The target is an RNA polymerase sigma-70 region 4 domain-containing protein from Bacillaceae, possibly a single domain of it: MTALEMLVKQTEYEVKTLDMILRLKRERKSLEDIAKEVGVSTTEVRIARPKGLERAKERLERYKRGLN

The starting binder is a nanobody (VHH) of 122 residues: QVQLQESGGGLVQAGGSLRLSCAASGRDFSTYTMGWFRQAPGKEREFVAAVGRFPGPTYNADSVKGRFTISRDNAKNTVSLQMNSLKPEDTAVYYCAASSFPPANVDDAAYWGQGTQVTVSS

Here is the predicted structure of the unmutated complex.
Amino acid sequence: MTALEMLVKQTEYEVKTLDMILRLKRERKSLEDIAKEVGVSTTEVRIARPKGLERAKERLERYKRGLN
Amino acid sequence: QVQLQESGGGLVQAGGSLRLSCAASGRDFSTYTMGWFRQAPGKEREFVAAVGRFPGPTYNADSVKGRFTISRDNAKNTVSLQMNSLKPEDTAVYYCAASSFPPANVDDAAYWGQGTQVTVSS
């Protein structure tokens, strides 16, 4: 696995994880329930924001362009 | 803003094992991607392993795949590197690194530790 391929995979996982957290927050589940379901800390659930997801998606697209 | 201190380096015989630890201080350790890099004499610093801010996948350089395992403990603000089946080629200074995004190479890391020496004798 190349370094760029690893960046893409890791960033895809970050985007997926943030998207799942934010979707569950929109469904008004508790921080504890979201943390348990997603497998992250309650701190990660609390600090997740739509702007953070947007920035992660922008990084992912930039890394993918580097793959060709 | 983040300070990193490696420990656990030393001299070990080929085939042996060693566990490196990196203690982080500063704000929001849990939000950083953590990694290990190494630099052998006369060589460029190279990526070894990384773990993202979220639990799940870890990433290893091909040269250490199956032998080294990175892990993190956000409650203790530590990241560890378990090194098994060590070879003389693993001899290097090992650096802990932190970044807001995956630290796939040295240019991506925002913070570095001072390094810990690992020497593998045959």
């Amino acid at each position: 696995m190349t370094a760029l391929e690893m960046l893409v995979k890791q960033t895809e996982y970050e985007v997926k994880t943030l998207d799942m957290i934010l979707r569950l927050k929109r469904e008004r589940k508790s921080l504890e329930d979201i943390a348990k379901e997603v497998g992250v800390s309650t701190t990660e659930v609390r600090i997740a924001r739509p702007k953070g997801l947007e920035r992660a998606k922008e990084r992912l697209e930039r890394y993918k362009r580097g793959l060709n | 803003q983040v300070q990193l201190q490696e420990s656990g380096g030393g001299l070990v015989q080929a085939g042996g094992s060693l566990r490196l630890s990196c203690a982080a201080s500063g704000r929001d350790f849990s939000t950083y991607t953590m990694g290990w890099f190494r630099q052998a004499p006369g060589k460029e610093r190279e990526f070894v392993a990384a773990v993202g801010r979220f639990p799940g996948p870890t990433y290893n350089a091909d040269s250490v795949k199956g032998r080294f395992t990175i892990s993190r403990d956000n409650a203790k603000n530590t990241v560890s590197l378990q090194m098994n089946s060590l070879k003389p080629e693993d001899t290097a200074v090992y650096y802990c690194a932190a970044s807001s995004f995956p630290p796939a190479n040295v240019d991506d890391a925002a913070y570095w530790g001072q390094g810990t020496q690992v020497t593998v004798s045959s």

The site is mostly helical. Binder CDR2 lies against the target's first helix: F54 packs among target E14, T17, L18, V40 and E44, R53 forms salt bridges with E14 and E44, and P55 and P57 meet Y13. Binder F47, Y59 and D62 cover the target's N-terminal end, while CDR3 reaches target A3, L7, Q10 and R59. Numbering is sequential along each chain and follows no antibody scheme.

All structures and outcomes here are computed, and none is measured. Each trial edits the working design, the best so far, and is compared with it.

## Trial 1: position 107

D107->N leaves predicted binding about the same. Neither the aspartate nor its neutral amide counterpart holds a steady contact with the target, which may be why this CDR3 charge matters little. The starting sequence remains the working design.

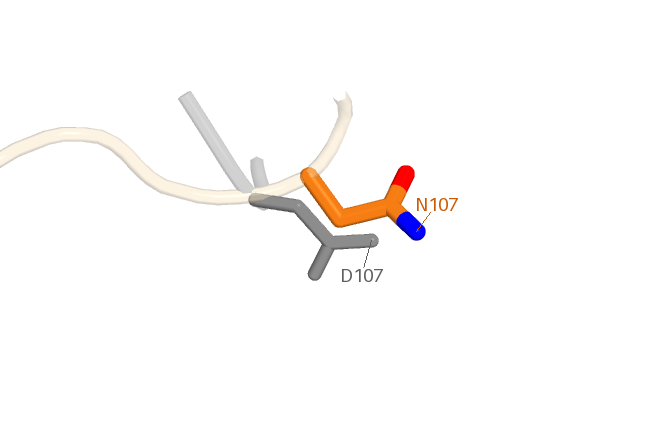
D107->N, with the old binder laid onto the new pose and no target residue near enough to draw; close-ups show old side chains in gray, new ones in orange and target residues in blue. Throughout, dashed lines are the polar contacts of just the one model drawn; only those that persist from model to model count as bonds in the text.

## Trial 2: positions 33 and 52

T33->A/G52->S is expected to hurt. Both original residues graze target Q10, and the variant cannot be placed with confidence. Losing the CDR1 threonine's hydroxyl or crowding the CDR2 glycine's position could be responsible, but the pair does not separate them. Both edits are dropped.

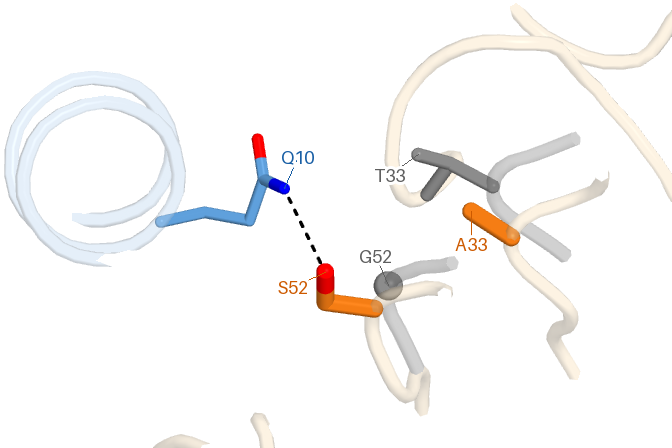
T33->A/G52->S beside target Q10.

## Trial 3: positions 54 and 56

F54->L/G56->S is disfavored by the calculation and is not kept. Binder F54 spans target E14, T17, L18, V40 and E44, whereas G56 only brushes Y13. Leucine is hydrophobic but lacks the broad, flat ring, so it may fill this space less well. The variant has no reliable pose, and the serine could also contribute.

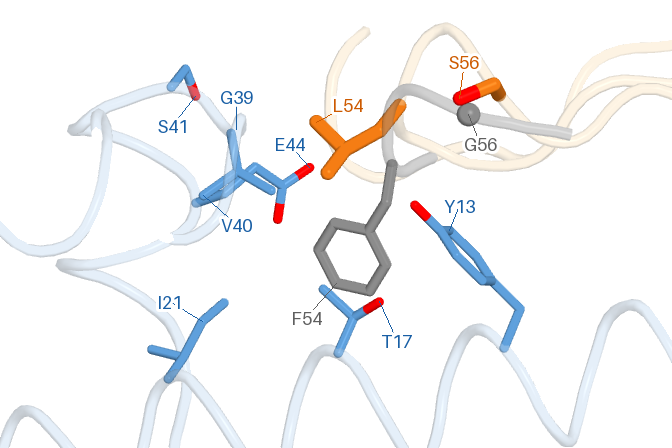
F54->L/G56->S laid onto the earlier pose, near target Y13, T17, V40 and E44.

## Trial 4: position 56

With G56->I, the binder is predicted to bind more weakly, so glycine stays. Its contact with target Y13 is marginal, and the isoleucine's contacts are uncertain. Glycine permits backbone angles that a beta-branched residue resists, so the cost may lie in the shape of the turn between binder P55 and P57.

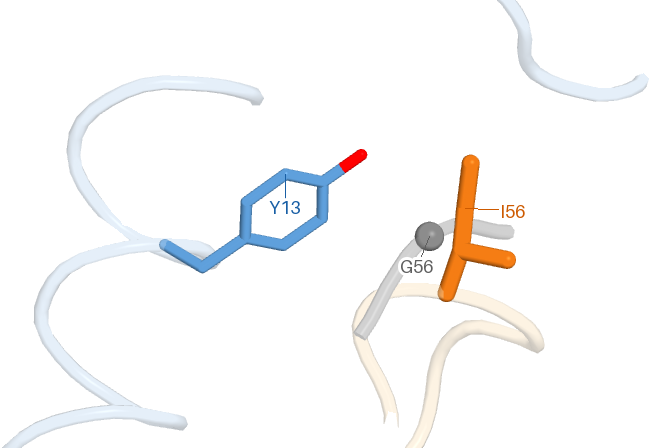
G56->I next to target Y13.

## Trial 5: position 55

P55->V is predicted to destabilize the complex and is set aside. The proline's backbone hydrogen-bonds to target Y13, while the valine variant has no dependable placement. Proline's ring restricts the backbone and plausibly holds it ready for that bond.

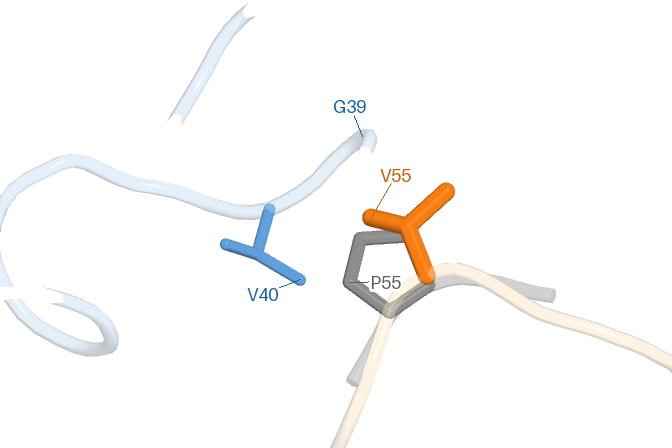
P55->V near target G39 and V40.

## Trial 6: positions 100 and 102

S100->D/P102->W is superior by the score, and both edits enter the working design. Binder S100 grazes target R59, and D100 lightly touches both R59 and Y63. Binder P102 packs against target L7 and Q10, whereas W102 only skims R62 and Y63.

These light contacts do not explain the gain. An aspartate may suit the nearby arginines, and removing a proline may let CDR3 settle differently, but neither edit can take the credit alone.

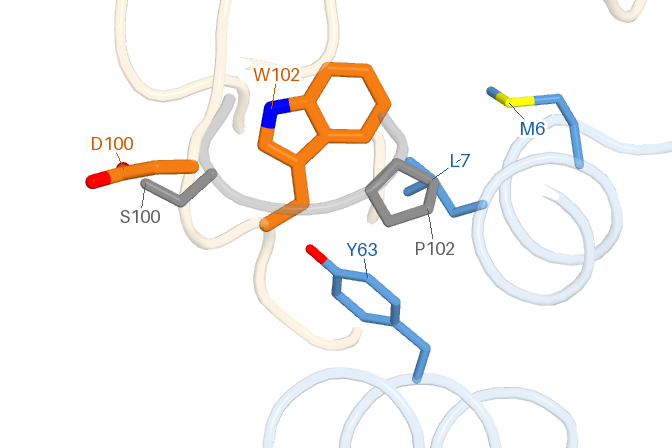
S100->D/P102->W, with the old binder laid onto the new pose and target M6, L7 and Y63 drawn.

## Trial 7: positions 52 and 54

G52->L/F54->Y is expected to hurt greatly and is discarded. In the working design, the G52 backbone now hydrogen-bonds to target Q10, and F54 retains its packing. No trustworthy pose emerges for the variant. Both edits add bulk, a whole side chain at 52 and a hydroxyl at 54, so crowding at either is a reasonable guess.

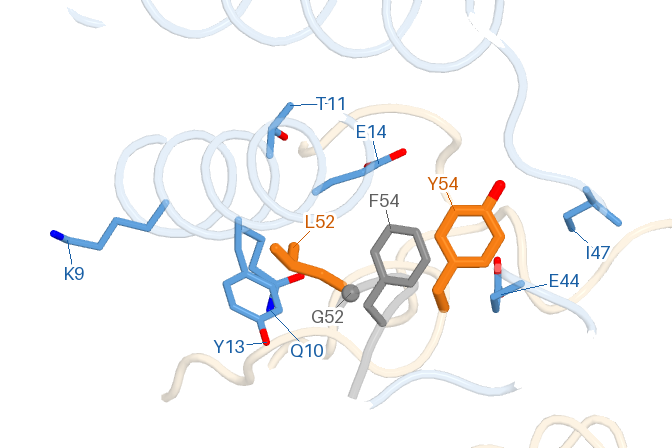
G52->L/F54->Y laid onto the earlier pose, near target Q10, Y13, E14 and E44.

## Trial 8: positions 99 and 104

S99->I/A104->P is predicted to stabilize the complex, and the pair is carried forward. Neither old residue has a steady contact in the working design. Now I99 packs against target L7, a natural match of aliphatic side chains, and P104 brushes target R62. Target Q10 also gains a hydrogen bond from binder T33 and loses the one to the G52 backbone. The new packing is a likely contributor, though proline may also stiffen the loop.

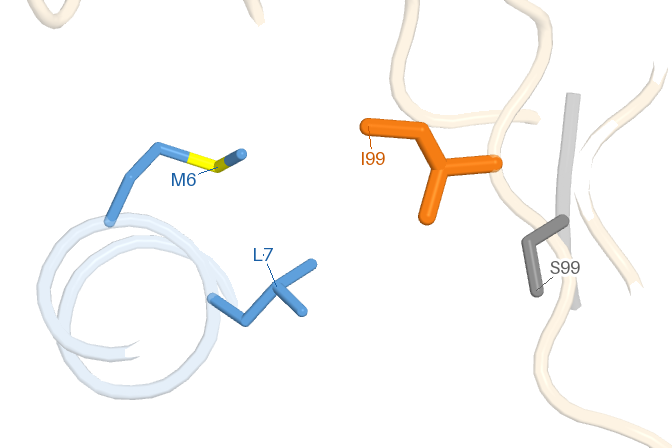
S99->I beside target M6 and L7.

## Trial 9: positions 54 and 109

F54->M/A109->S is inferior by the score and is not adopted. M54 still reaches target E14, T17, L18 and E44 but lacks the ring's contacts with Y13 and V40. Binder T33 also stops packing against target Q10, as does R53 against E14. Position 109 has no steady contact before or after, so the slimmer side chain at 54 is the likelier cause.

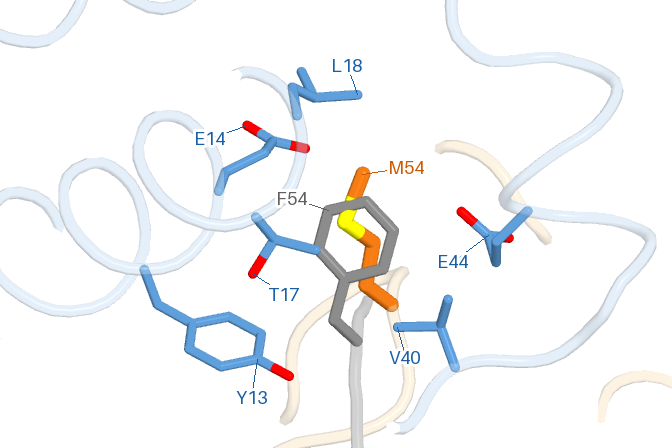
F54->M among target Y13, E14, T17, L18, V40 and E44.

## Trial 10: position 54

F54->M alone is strongly disfavored by the calculation. The ring's extensive packing gives way to a complex that cannot be modelled confidently, suggesting that a flexible hydrophobic chain is a poor substitute. The contacts do not explain why the loss is milder alongside A109->S. F54 stays.

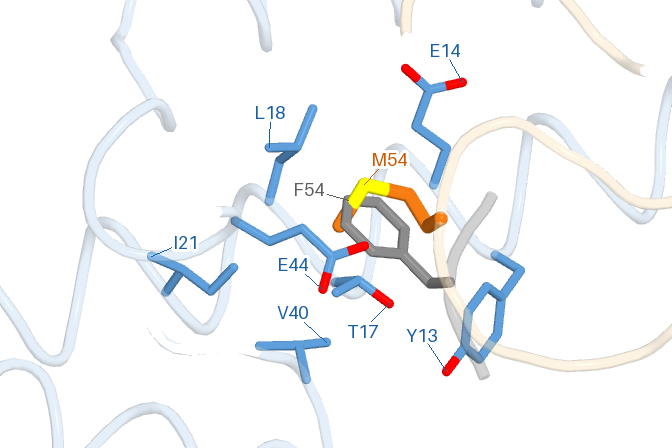
F54->M with target Y13, T17, L18, I21 and V40.

## Trial 11: positions 54 and 101

The F54->M/F101->Y variant is predicted to bind far more weakly and is dropped. Before the edits, F54 fills its usual site and F101 rests against target L7 and Y63; afterward the pose is uncertain. Since methionine alone produces a large loss, this pair says little about the tyrosine.

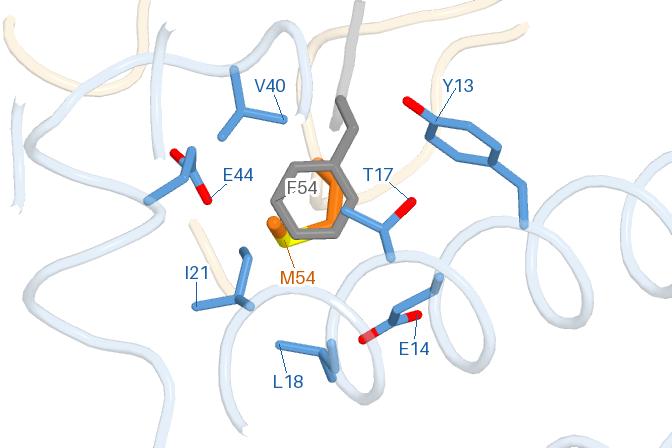
F54->M near target Y13, E14, L18, V40 and E44.

## Trial 12: position 101

F101->Y alone is about neutral by the score, and the working design is unchanged. The ring trades target L7 and Y63 for R59 and R62. Aromatic rings can lie favorably against arginine, so one set of contacts may offset the other. This points to methionine as the main liability in the preceding pair.

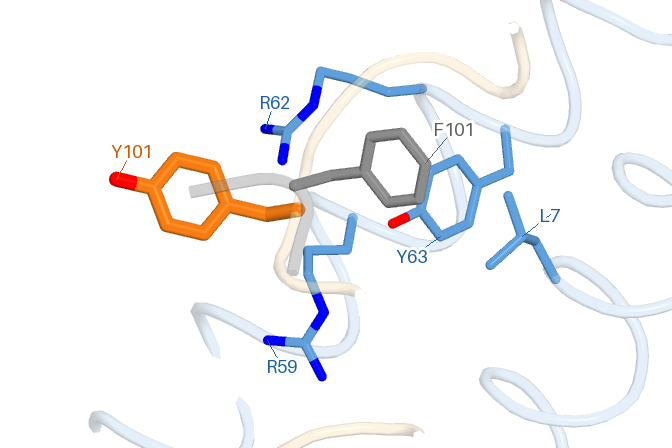
F101->Y with target L7, R59, R62 and Y63.

## Trial 13: position 55

P55->T is predicted to destabilize the complex severely and is rejected. The variant's placement is too uncertain to tell whether the backbone bond to target Y13 survives. Nonpolar valine and polar threonine both fare poorly, which suggests that proline's backbone geometry matters more here than polarity.

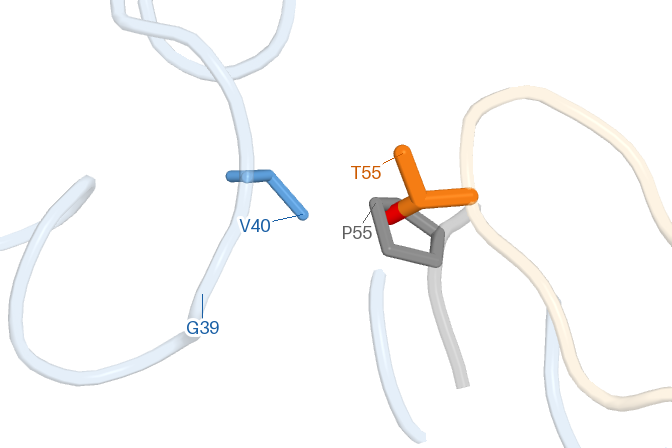
P55->T laid onto the earlier pose, beside target G39 and V40.

## Trial 14: positions 54 and 55

F54->M/P55->T is far inferior by the score. It replaces both the packed ring and the proline that bonds to target Y13, and no credible pose results. Each edit is costly alone, and neither rescues the other, so neither is kept.

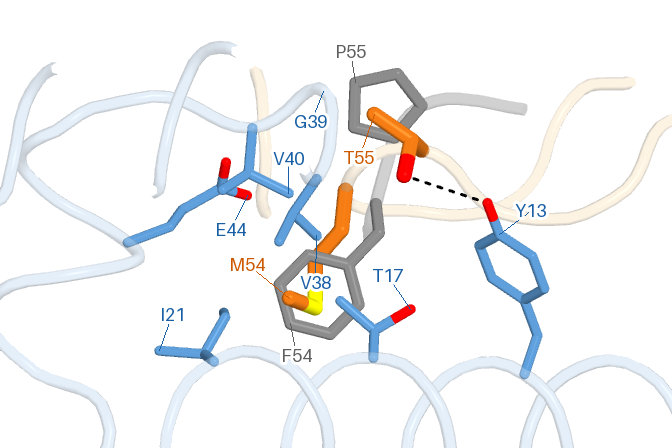
F54->M/P55->T near target Y13, T17, G39, V40 and E44.

## Trial 15: positions 54 and 103

F54->M/P103->S is expected to hurt and is not retained. Here M54 holds none of the ring's contacts steadily. S103 grazes target R59, where P103 has no lasting contact. Binder F101 gains packing against target Q10, but T33 loses both its hydrogen bond and its packing there. The loss is smaller than with methionine alone, so the altered CDR3 may compensate in part.

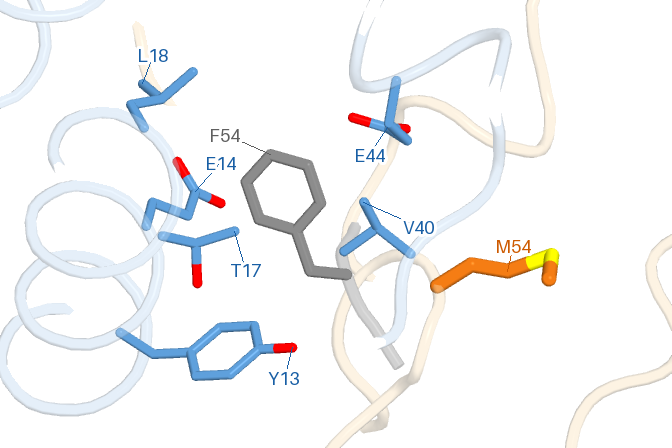
F54->M with target Y13, E14, T17, L18, V40 and E44.

## Trial 16: position 99

With I99->V, the binder is predicted to bind more weakly, so isoleucine stays. Valine is one carbon smaller and no longer keeps contact with target L7; binder F47 also loses its packing against target M1. This single edit supports the inference that position 99 needs enough hydrophobic reach to meet L7.

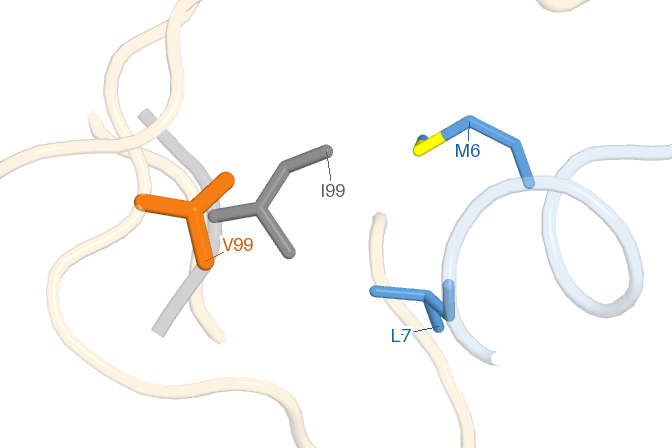
I99->V beside target M6 and L7.

## Trial 17: position 101

F101->S is favored by the calculation and joins the working design. The ring's packing against target L7 and Y63 is replaced by packing against R59 and a backbone hydrogen bond to it. Because the bond uses the backbone, serine's advantage may be its small size, which could let the loop approach the arginine.

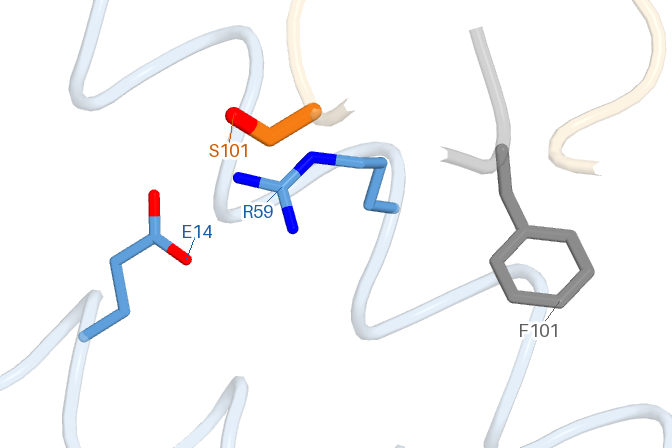
F101->S, with the old binder laid onto the new pose and target E14 and R59 drawn.

## Trial 18: positions 54 and 101

F54->G/S101->N is expected to hurt badly, and both edits are dropped. Glycine removes the whole side chain that packs between target L18, V40 and their neighbors, while asparagine enlarges the residue at target R59. The new contacts cannot be assigned reliably. Earlier results make the missing ring the main suspect, but the asparagine is not tested alone.

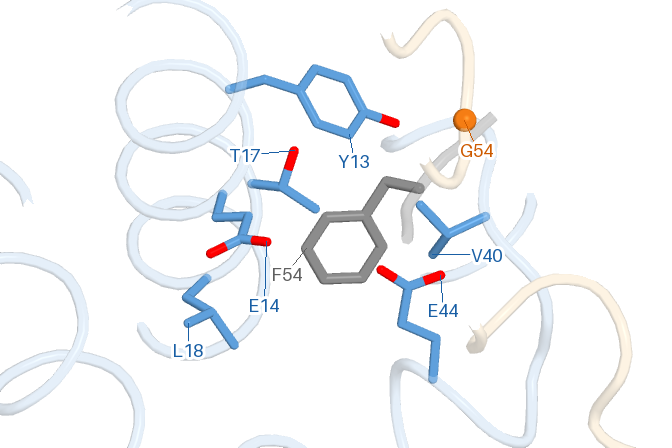
F54->G among target Y13, E14, T17, L18, V40 and E44.

## Trial 19: positions 54 and 55

F54->M/P55->T, now in the design carrying S101, is again strongly disfavored and is not kept. With the ring and the proline at target Y13 replaced, the binder finds no convincing pose. The added bond to target R59 apparently cannot make up for disturbing CDR2.

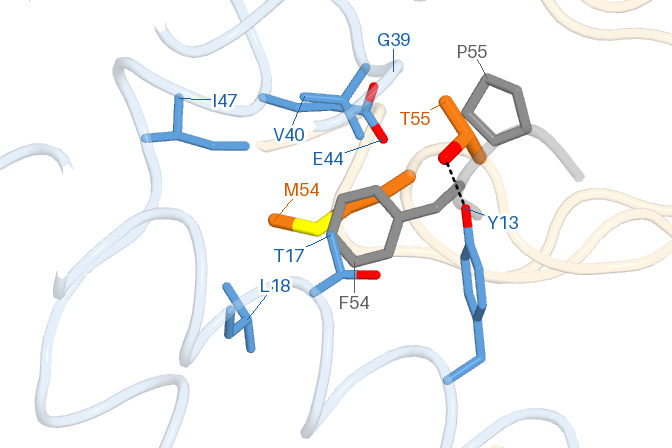
F54->M/P55->T near target Y13, T17, L18, V40 and E44.

## What this target wants from a binder

The best design overall carries S99->I/S100->D/F101->S/P102->W/A104->P: QVQLQESGGGLVQAGGSLRLSCAASGRDFSTYTMGWFRQAPGKEREFVAAVGRFPGPTYNADSVKGRFTISRDNAKNTVSLQMNSLKPEDTAVYYCAAIDSWPPNVDDAAYWGQGTQVTVSS

It is predicted to bind far more tightly than the starting design, and its modelled interface is moderately confident.

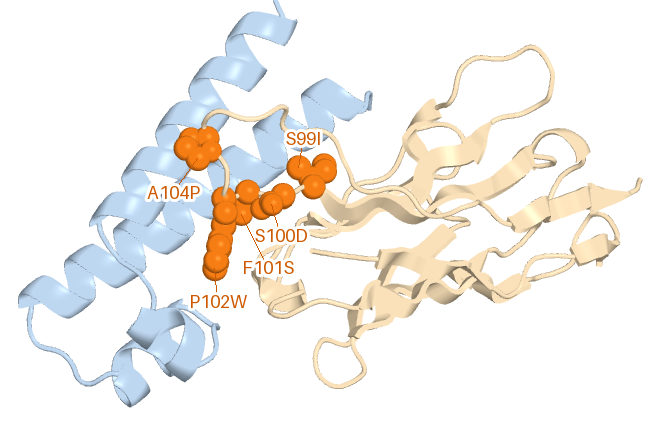
The final complex, with the target in pale blue, the binder in pale orange and side chains that differ from the start as orange spheres.

The predictions favor keeping CDR2 intact. It supplies a phenylalanine at 54 to span target Y13, E14, T17, L18, V40 and E44, a positive R53 for the two glutamates, and prolines at 55 and 57 against Y13. Nearby, binder T33 hydrogen-bonds to target Q10, F47, A50 and Y59 pack around M6, and D62 bonds to the M1 backbone. Of these binder positions, only 54 and 55 are tested singly; the case for the others rests mainly on modelled contacts.

All the retained edits lie in CDR3. There the predictions favor a hydrophobic residue at 99 long enough to reach target L7, and a small serine at 101 whose backbone can meet target R59. Binder D108 adds a hydrogen bond to target Y63. D100, W102 and P104 arrive in favorable pairs, but their individual worth is unresolved.

The predictions argue against replacing the ring at 54 with a smaller or more flexible side chain, exchanging proline 55, or shortening isoleucine 99. Bulk at glycine 56 is also disfavored, and paired edits suggest the same caution at glycine 52.